# Reshaping a minibinder for a bacterial methyltransferase

The target was bacterial peptide chain release factor N(5)-glutamine methyltransferase.

Target sequence: MKISEALKSTKIELDSSNLAWRFLSFYLKQPKEWVFLNSNLELENENEFFCLINRYKNGEPFEYITGVCEFLGREFSVGKGVLIPRFETEILVEKALNVAKNYATPKICEIGIGSGIISISLALELEKAKFSATDISLEAIKFARKNIDKFGVEIEINHTSLLDGVNDKFDIIVSNPPYIADDYELDIWVKNEPKTALFGGAKGDELLKQIINLAKTRTKYLICEIGYDQKASLSKELEDCGFEYEFYKDLAGFDRGFVAKIKE

Starting minibinder: RRRLRRFFRRNRREFLALIFALLRLANRYFDRLGRYFRYDGYRGRNSDLRRYFDQLFELLRLFLRDVYRYFFGEYR

Co-folded model of the target and the binder:
Amino acid sequence: MKISEALKSTKIELDSSNLAWRFLSFYLKQPKEWVFLNSNLELENENEFFCLINRYKNGEPFEYITGVCEFLGREFSVGKGVLIPRFETEILVEKALNVAKNYATPKICEIGIGSGIISISLALELEKAKFSATDISLEAIKFARKNIDKFGVEIEINHTSLLDGVNDKFDIIVSNPPYIADDYELDIWVKNEPKTALFGGAKGDELLKQIINLAKTRTKYLICEIGYDQKASLSKELEDCGFEYEFYKDLAGFDRGFVAKIKE
Amino acid sequence: RRRLRRFFRRNRREFLALIFALLRLANRYFDRLGRYFRYDGYRGRNSDLRRYFDQLFELLRLFLRDVYRYFFGEYR
């Protein structure tokens, strides 16, 4: 069939024009501009193409099918076992960059590096910064190291929980930890991501509270992404641990994170 | 009208570059919006909003296709 016919069929099957173009661009290994100009050409091996569409329809996330995800204008390798980068996490990076301006050579640690999107994005902007990271997932560390090599940055990764066995102090700790309550019902696409990257405990905020408590003796600044309903409980934890803090919202107006500084 | 088409055909490379720059910009934002709606399971979602933005993307794509065809290709 022609590429234009496959576009039309796929748009209907997925109820999405954007995904139809993304799938064809991926399958053809051509930019959408090429697909735009060449839509009258025949689609080679169309059964293989529609196998990809069926994987998506059965709940496999698009970014796991393609193996890549865009974050801050850069293409990161992703796959089964790692959280797919969220748009709102770009705000976390922006907040961390603003804090890092207070330092000539900041020491920065990320708890839960995932695919590496936060630390790598920071490292590409902060030539003099030194980076450490932790993650409990060997699959996540595999993708993080692949992305570190791809972008040519230096980040020390430890396979551990939180900061266990890491004795350094840092100027800035950043984290996008799991913060979803264990009993929350997930959409099908999210269900195919690792549960350890999503769920933060019975109330959802348990890992965030642990991070705040350990950070009070380990860093000057703590910057974390949070769940939309966690501002009140996390405010109490931040106060009890001696932080000054400010919450920030995402573009949809939900509470999404905080920037905290330990009181002198 | 016919002078505009002739002018754009003489400057084909520049106008193609502009059309593709606009398409790349739109693709980037709509790809990000699509990911946002697919993975926003925690804070609620509205599939109608997803469909609405997908329709806006399609209208922009069709507009750019028609601009291209008007100046450089077969026209009805």

All structures and outcomes were predicted by computation, and none was measured.

## The binder's helices and connecting loop

The first variant combined R43H in the loop with R50N in helix 2. The starting design had no reliable pose, so neither arginine had known partners. The variant was predicted to bind about as well. Its placement was also uncertain, and the mutations were not kept.

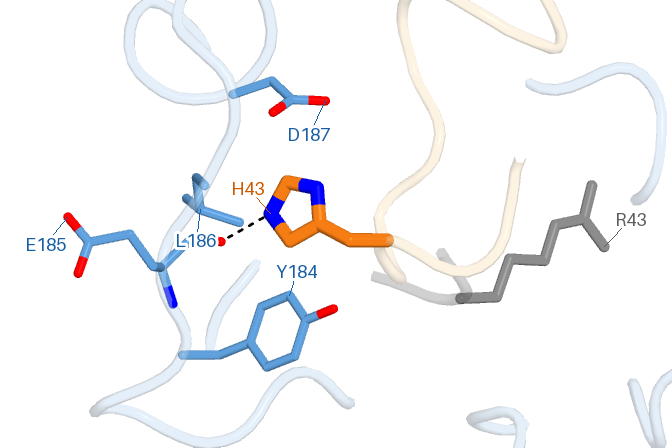
R43H near the target's Glu185 and Asp187, with the old binder laid onto the new pose, the old side chain gray, the new one orange and target residues blue. Here and below, any dashes link polar atoms that lie close in one sampled model; the discussion ignores those that don't recur across predictions.

R32Q in helix 1 and R50K also replaced arginines with unknown partners. Adding them was expected to weaken binding. With no trustworthy structure, the cause remained open.

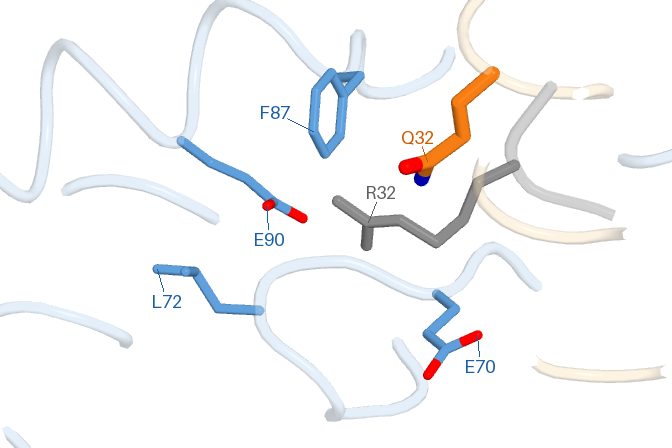
R32Q near the target's Glu70, Phe87 and Glu90.

D31L in helix 1 and R43W exchanged charged residues, their contacts still undefined, for hydrophobic ones. This pair underperformed the starting design in the predictions, again without an interpretable pose.

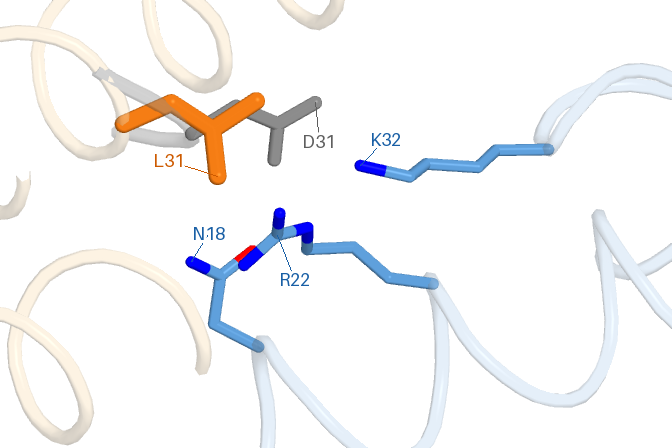
D31L beside the target's Asn18, Arg22 and Lys32.

L23F enlarged a helix 1 side chain and G41P stiffened the loop, both at positions without assigned contacts. The variant was predicted to bind better and became the best design so far. A credible pose emerged, with Phe23 against the target's Lys32 and Pro41 against its Ile180. Added surface or reduced flexibility may have settled the binder.

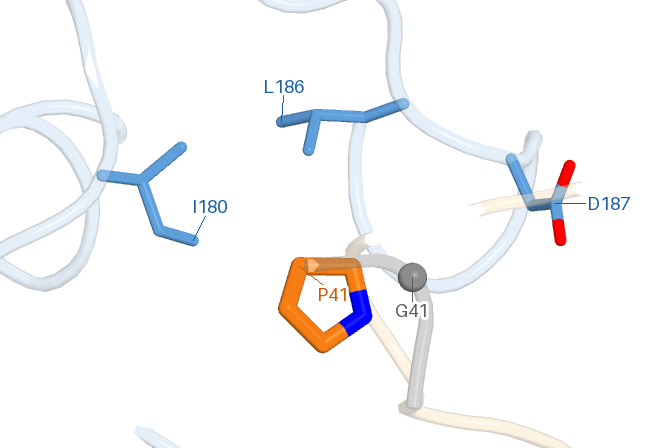
G41P near the target's Ile180, Leu186 and Asp187.

## Along helix 2

R43N and D54A came next. Arg43 had formed a salt bridge with the target's Glu185, while Asp54 hydrogen-bonded to its Ser16 and the backbone of its Ser17 and Asn18. The mutations were expected to make binding much weaker. The pose became uncertain, perhaps because alanine cannot accept hydrogen bonds from backbone amides as aspartate's side chain does, though losing the arginine could also have mattered.

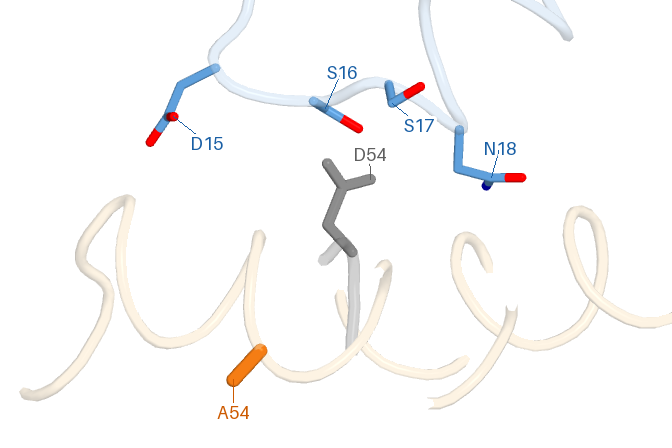
D54A near target residues Asp15 to Asn18, with the variant laid onto the earlier design's pose.

R65Q and R69F replaced Arg65, which lay against the target's Phe36, and Arg69, which had no lasting partner. In the model, they outperformed the best design so far and were kept. Gln65 still touched Phe36 and Phe69 found no stable contact, leaving the gain unexplained.

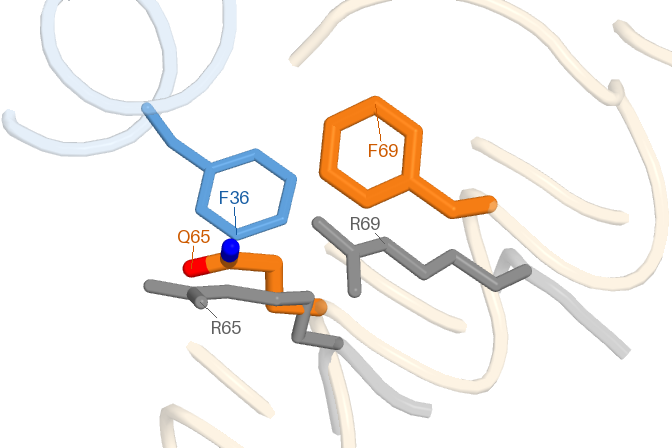
R65Q and R69F with the target's Phe36.

## The end of helix 1 and its neighbours

Y39F and R50E altered two polar contacts. Tyr39 had nestled among the target's Pro61, Ile84 and Trp189, hydrogen-bonding to its Glu63 and Phe62 backbone, while Arg50 paired with its Asp15. The variant was predicted to bind worse. Phe39 kept some packing but no hydrogen bonds, and Glu50 disengaged. Both the missing hydroxyl and repulsion from Asp15 were plausible causes.

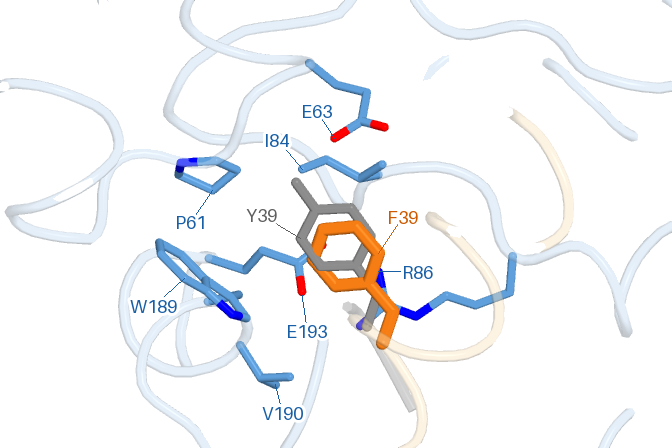
Y39F among the target's Pro61, Glu63, Ile84, Arg86 and Trp189.

Y36R and Y42K put positive charges where Tyr36 had touched the target's Glu88 and Tyr42 its Tyr184 and Tyr228. Adding them was expected to weaken binding greatly. No dependable pose remained, possibly because flexible, charged chains could not reproduce the rings' packing.

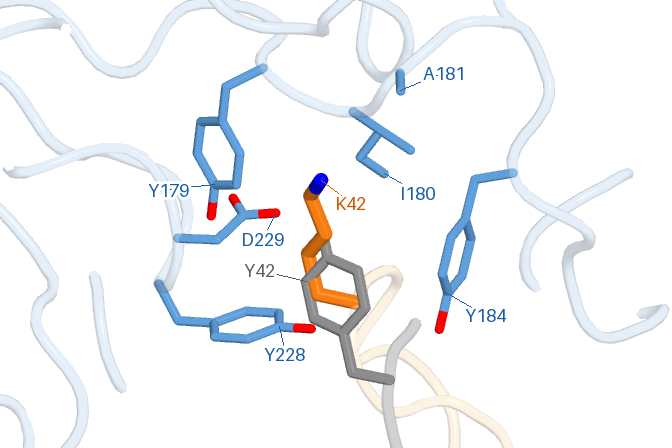
Y42K near the target's Tyr184 and Tyr228.

D31Q, R50K and F57W were made together. Asp31 had formed salt bridges with the target's Arg22 and Lys32, Arg50 paired with its Asp15, and Phe57 rested on its Ser17, Asn18 and Trp21. The set fell far below the best design so far in predicted binding and could not be placed reliably. Lost charge pairing or crowding by tryptophan might have been responsible.

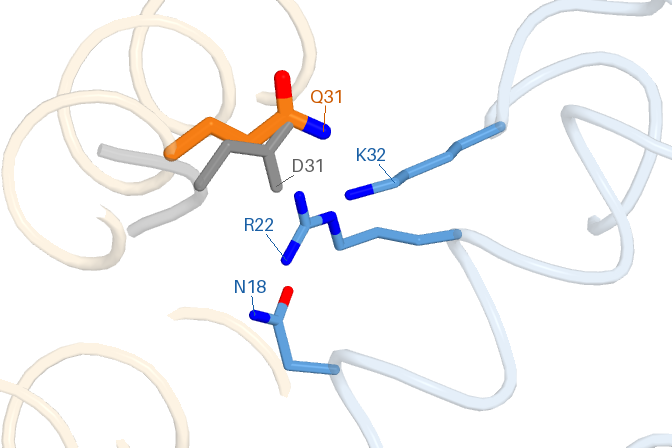
D31Q with the target's Asn18, Arg22 and Lys32.

## Around the target's Trp21 and Phe36

L4F changed a residue with no persistent contact, and F20L removed a ring that lay on the target's Glu33, Phe36 and Leu37. The variant was predicted to bind better and was carried forward. Phe4 stayed unengaged, Leu20 retained Glu33 and Leu37, and the binder's Ile19 now reached Phe36. The smaller leucine may have let the helix fit more comfortably.

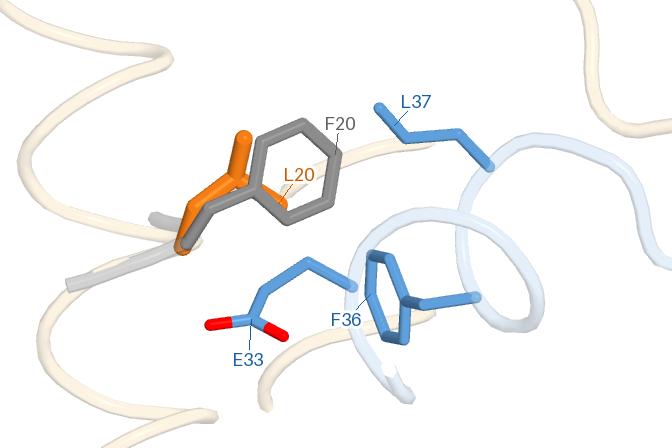
F20L beside the target's Glu33, Phe36 and Leu37.

L16H and R61K replaced Leu16, which grazed the target's Leu37, and Arg61, which leaned on its Trp21. They were expected to make little difference to binding and were dropped. His16 had no regular partner, while Lys61 kept the Trp21 contact, probably because lysine offers a similar hydrocarbon stem.

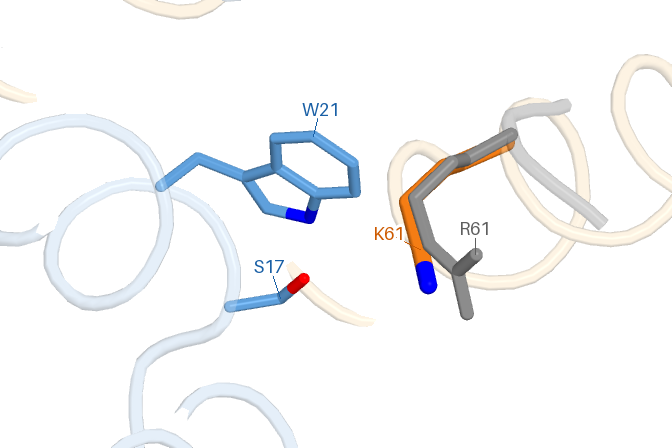
R61K near the target's Ser17 and Trp21.

F23Y and R61W enlarged two residues touching the target's Trp21. By now, Phe23 also contacted its Lys32, Glu33 and Phe36. Computationally, the pair trailed the best design so far by a wide margin. Tyr23 gained hydrogen bonds to the target's backbone and Trp61 reached Lys32, but the binder's Ile19, Leu20 and Arg24 each lost packing. The extra bulk may have displaced these neighbours.

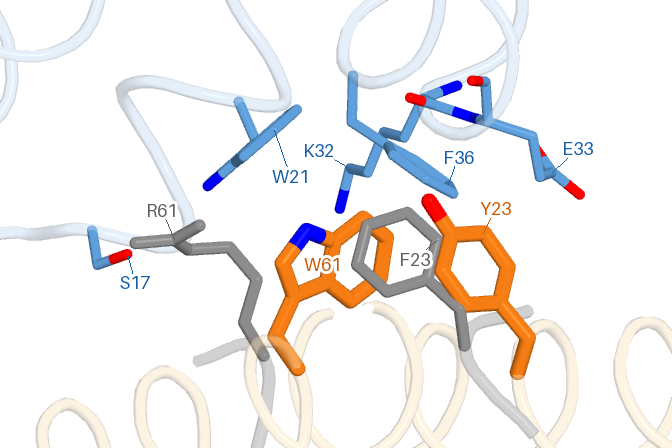
F23Y and R61W around the target's Trp21, Lys32, Glu33 and Phe36.

## The target's charged side chains

R38L and Y39F changed two partners of the target's Glu63, which had formed a salt bridge with Arg38 and a hydrogen bond with Tyr39. The variant was predicted to bind worse. Leu38 shifted to the target's Trp189, and Phe39 touched only its Arg86. Both variants containing Y39F had thus lost ground, suggesting a role for the hydroxyl, although neither isolated it.

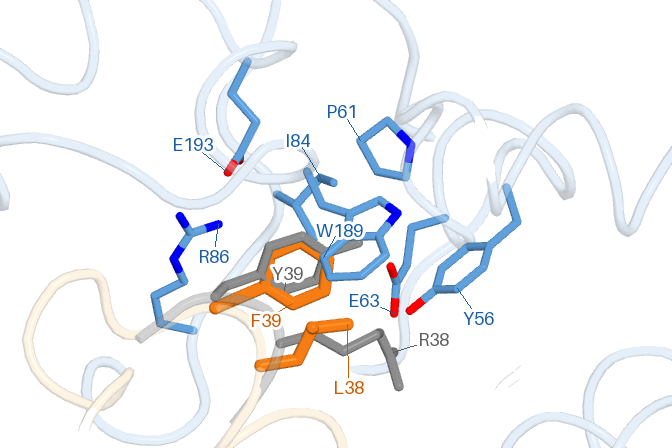
R38L and Y39F near the target's Tyr56, Glu63, Arg86 and Trp189.

L16T and N27S shortened Leu16, which brushed the target's Leu37, and Asn27, which hydrogen-bonded to its Lys32. Adding them was expected to tighten binding, and both were retained. Thr16 made no lasting contact, while Ser27 preserved the hydrogen bond. The binder's Leu20 gained packing on the target's Phe36, and Gln65 bonded to that residue's backbone, so smaller side chains may have improved the fit nearby.

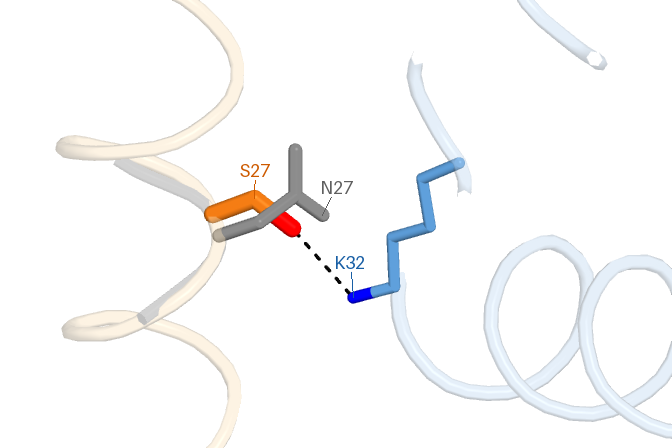
N27S beside the target's Lys32.

R45H and R51N replaced Arg45, which skimmed the target's Asp187, and Arg51, which formed a salt bridge with its Asp15. This combination greatly underperformed the best design so far in the model. His45 met the target's Phe254, but Asn51 scarcely reached Asp15, and the binder's Asp31, Arg50 and Asp54 each lost a polar interaction. The disturbance apparently spread through a connected network.

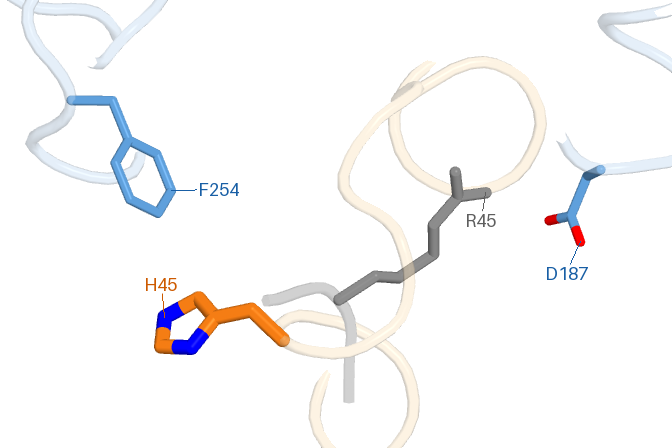
R45H with the target's Asp187 and Phe254.

## Packing along both helices

I19S and F30L trimmed Ile19, which rested on the target's Phe36, and Phe30, which only grazed its Asn18. The variant was predicted to bind far worse. Leu30 still grazed Asn18, but Ser19 and the binder's Leu64 lost Phe36, and Asp31 lost its bridge to the target's Arg22. These wider shifts may have mattered most, since Ile19 had also left Phe36 in the L16H and R61K variant without evident cost.

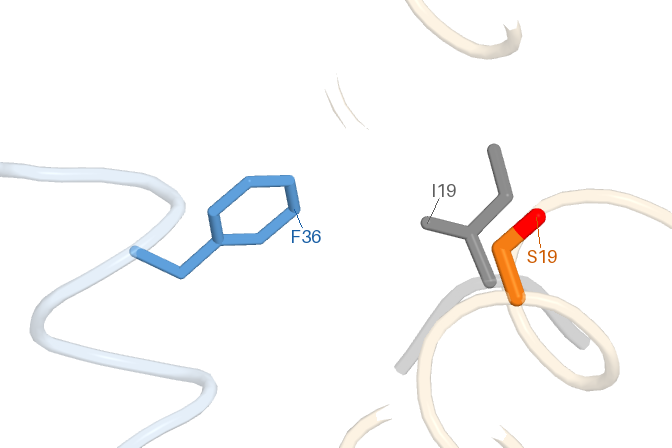
I19S beside the target's Phe36.

R61T, F72K and Y75F changed the arginine lying on the target's Trp21 and two residues without steady contacts. Together they were expected to strengthen binding, and all were kept. Thr61 stayed on Trp21, while Lys72 and Phe75 remained unengaged. The binder's Phe23, Tyr68 and Phe69 gained packing on the target's Glu33, Phe36 and Leu37, respectively, perhaps outweighing contacts lost by the binder's Ile19 and Leu20.

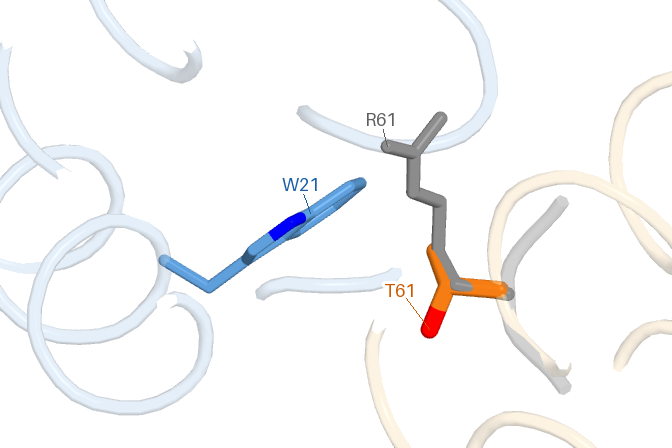
R61T beside the target's Trp21.

Y36V and R51G removed Tyr36, which lightly touched the target's Glu88, Ala252 and Phe254, and Arg51, still paired with its Asp15. Their predicted binding fell short of the best design so far. Val36 found the target's Phe87, but Gly51 had no partner, and the binder's Arg35 and Arg43 lost salt bridges. Lost charge pairing and glycine's tendency to loosen helices were both possible causes.

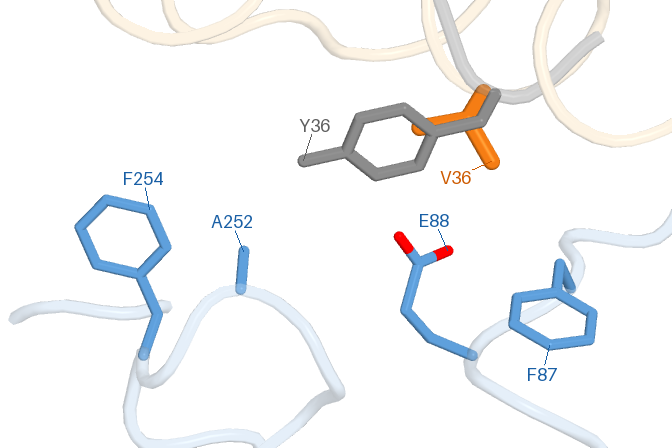
Y36V among the target's Phe87, Glu88, Ala252 and Phe254.

## The whole interface

The best design overall carried L4F, L16T, F20L, L23F, N27S, G41P, R61T, R65Q, R69F, F72K and Y75F. It had a confidently modelled interface and was predicted to bind far better than the start.

Final minibinder: RRRFRRFFRRNRREFTALILALFRLASRYFDRLGRYFRYDPYRGRNSDLRRYFDQLFELLTLFLQDVYFYFKGEFR

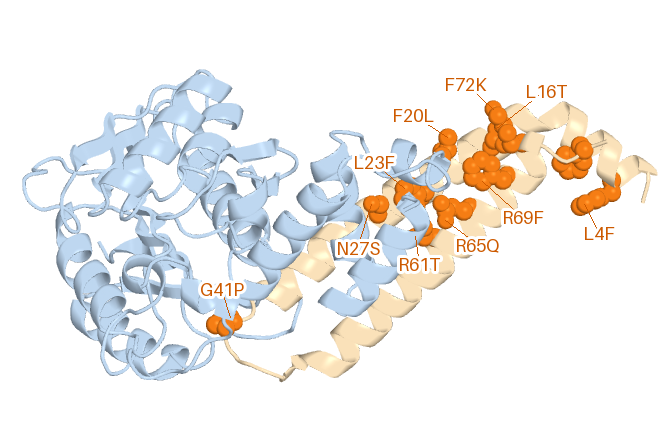
The final complex, with the target pale blue, the binder pale orange and side chains that differ from the start as orange spheres.

The predictions favored covering the target's Trp21, Phe36 and Leu37 with hydrophobic side chains, here Leu20, Phe23, Phe57, Leu64, Tyr68 and Phe69, accompanied by the compact Ser27 and Thr61 and a hydrogen-bonding Gln65. In and near the binder's loop, they favored Tyr39 with its hydroxyl toward the target's Glu63, Pro41 against its Ile180, and an aromatic ring at position 42 against its Tyr184 and Tyr228.

They also favored complementary polar groups: the binder's Asp31 facing the target's Arg22 and Lys32, Asp54 facing its Ser16 to Asn18 segment, Arg38 facing its Glu63, and Arg50 and Arg51 facing its Asp15. Because mutations always came in groups, each individual preference remained an inference. Overall, the predictions argued against removing these polar partners, replacing interface tyrosines, or adding bulk at binder positions 23 and 61 together.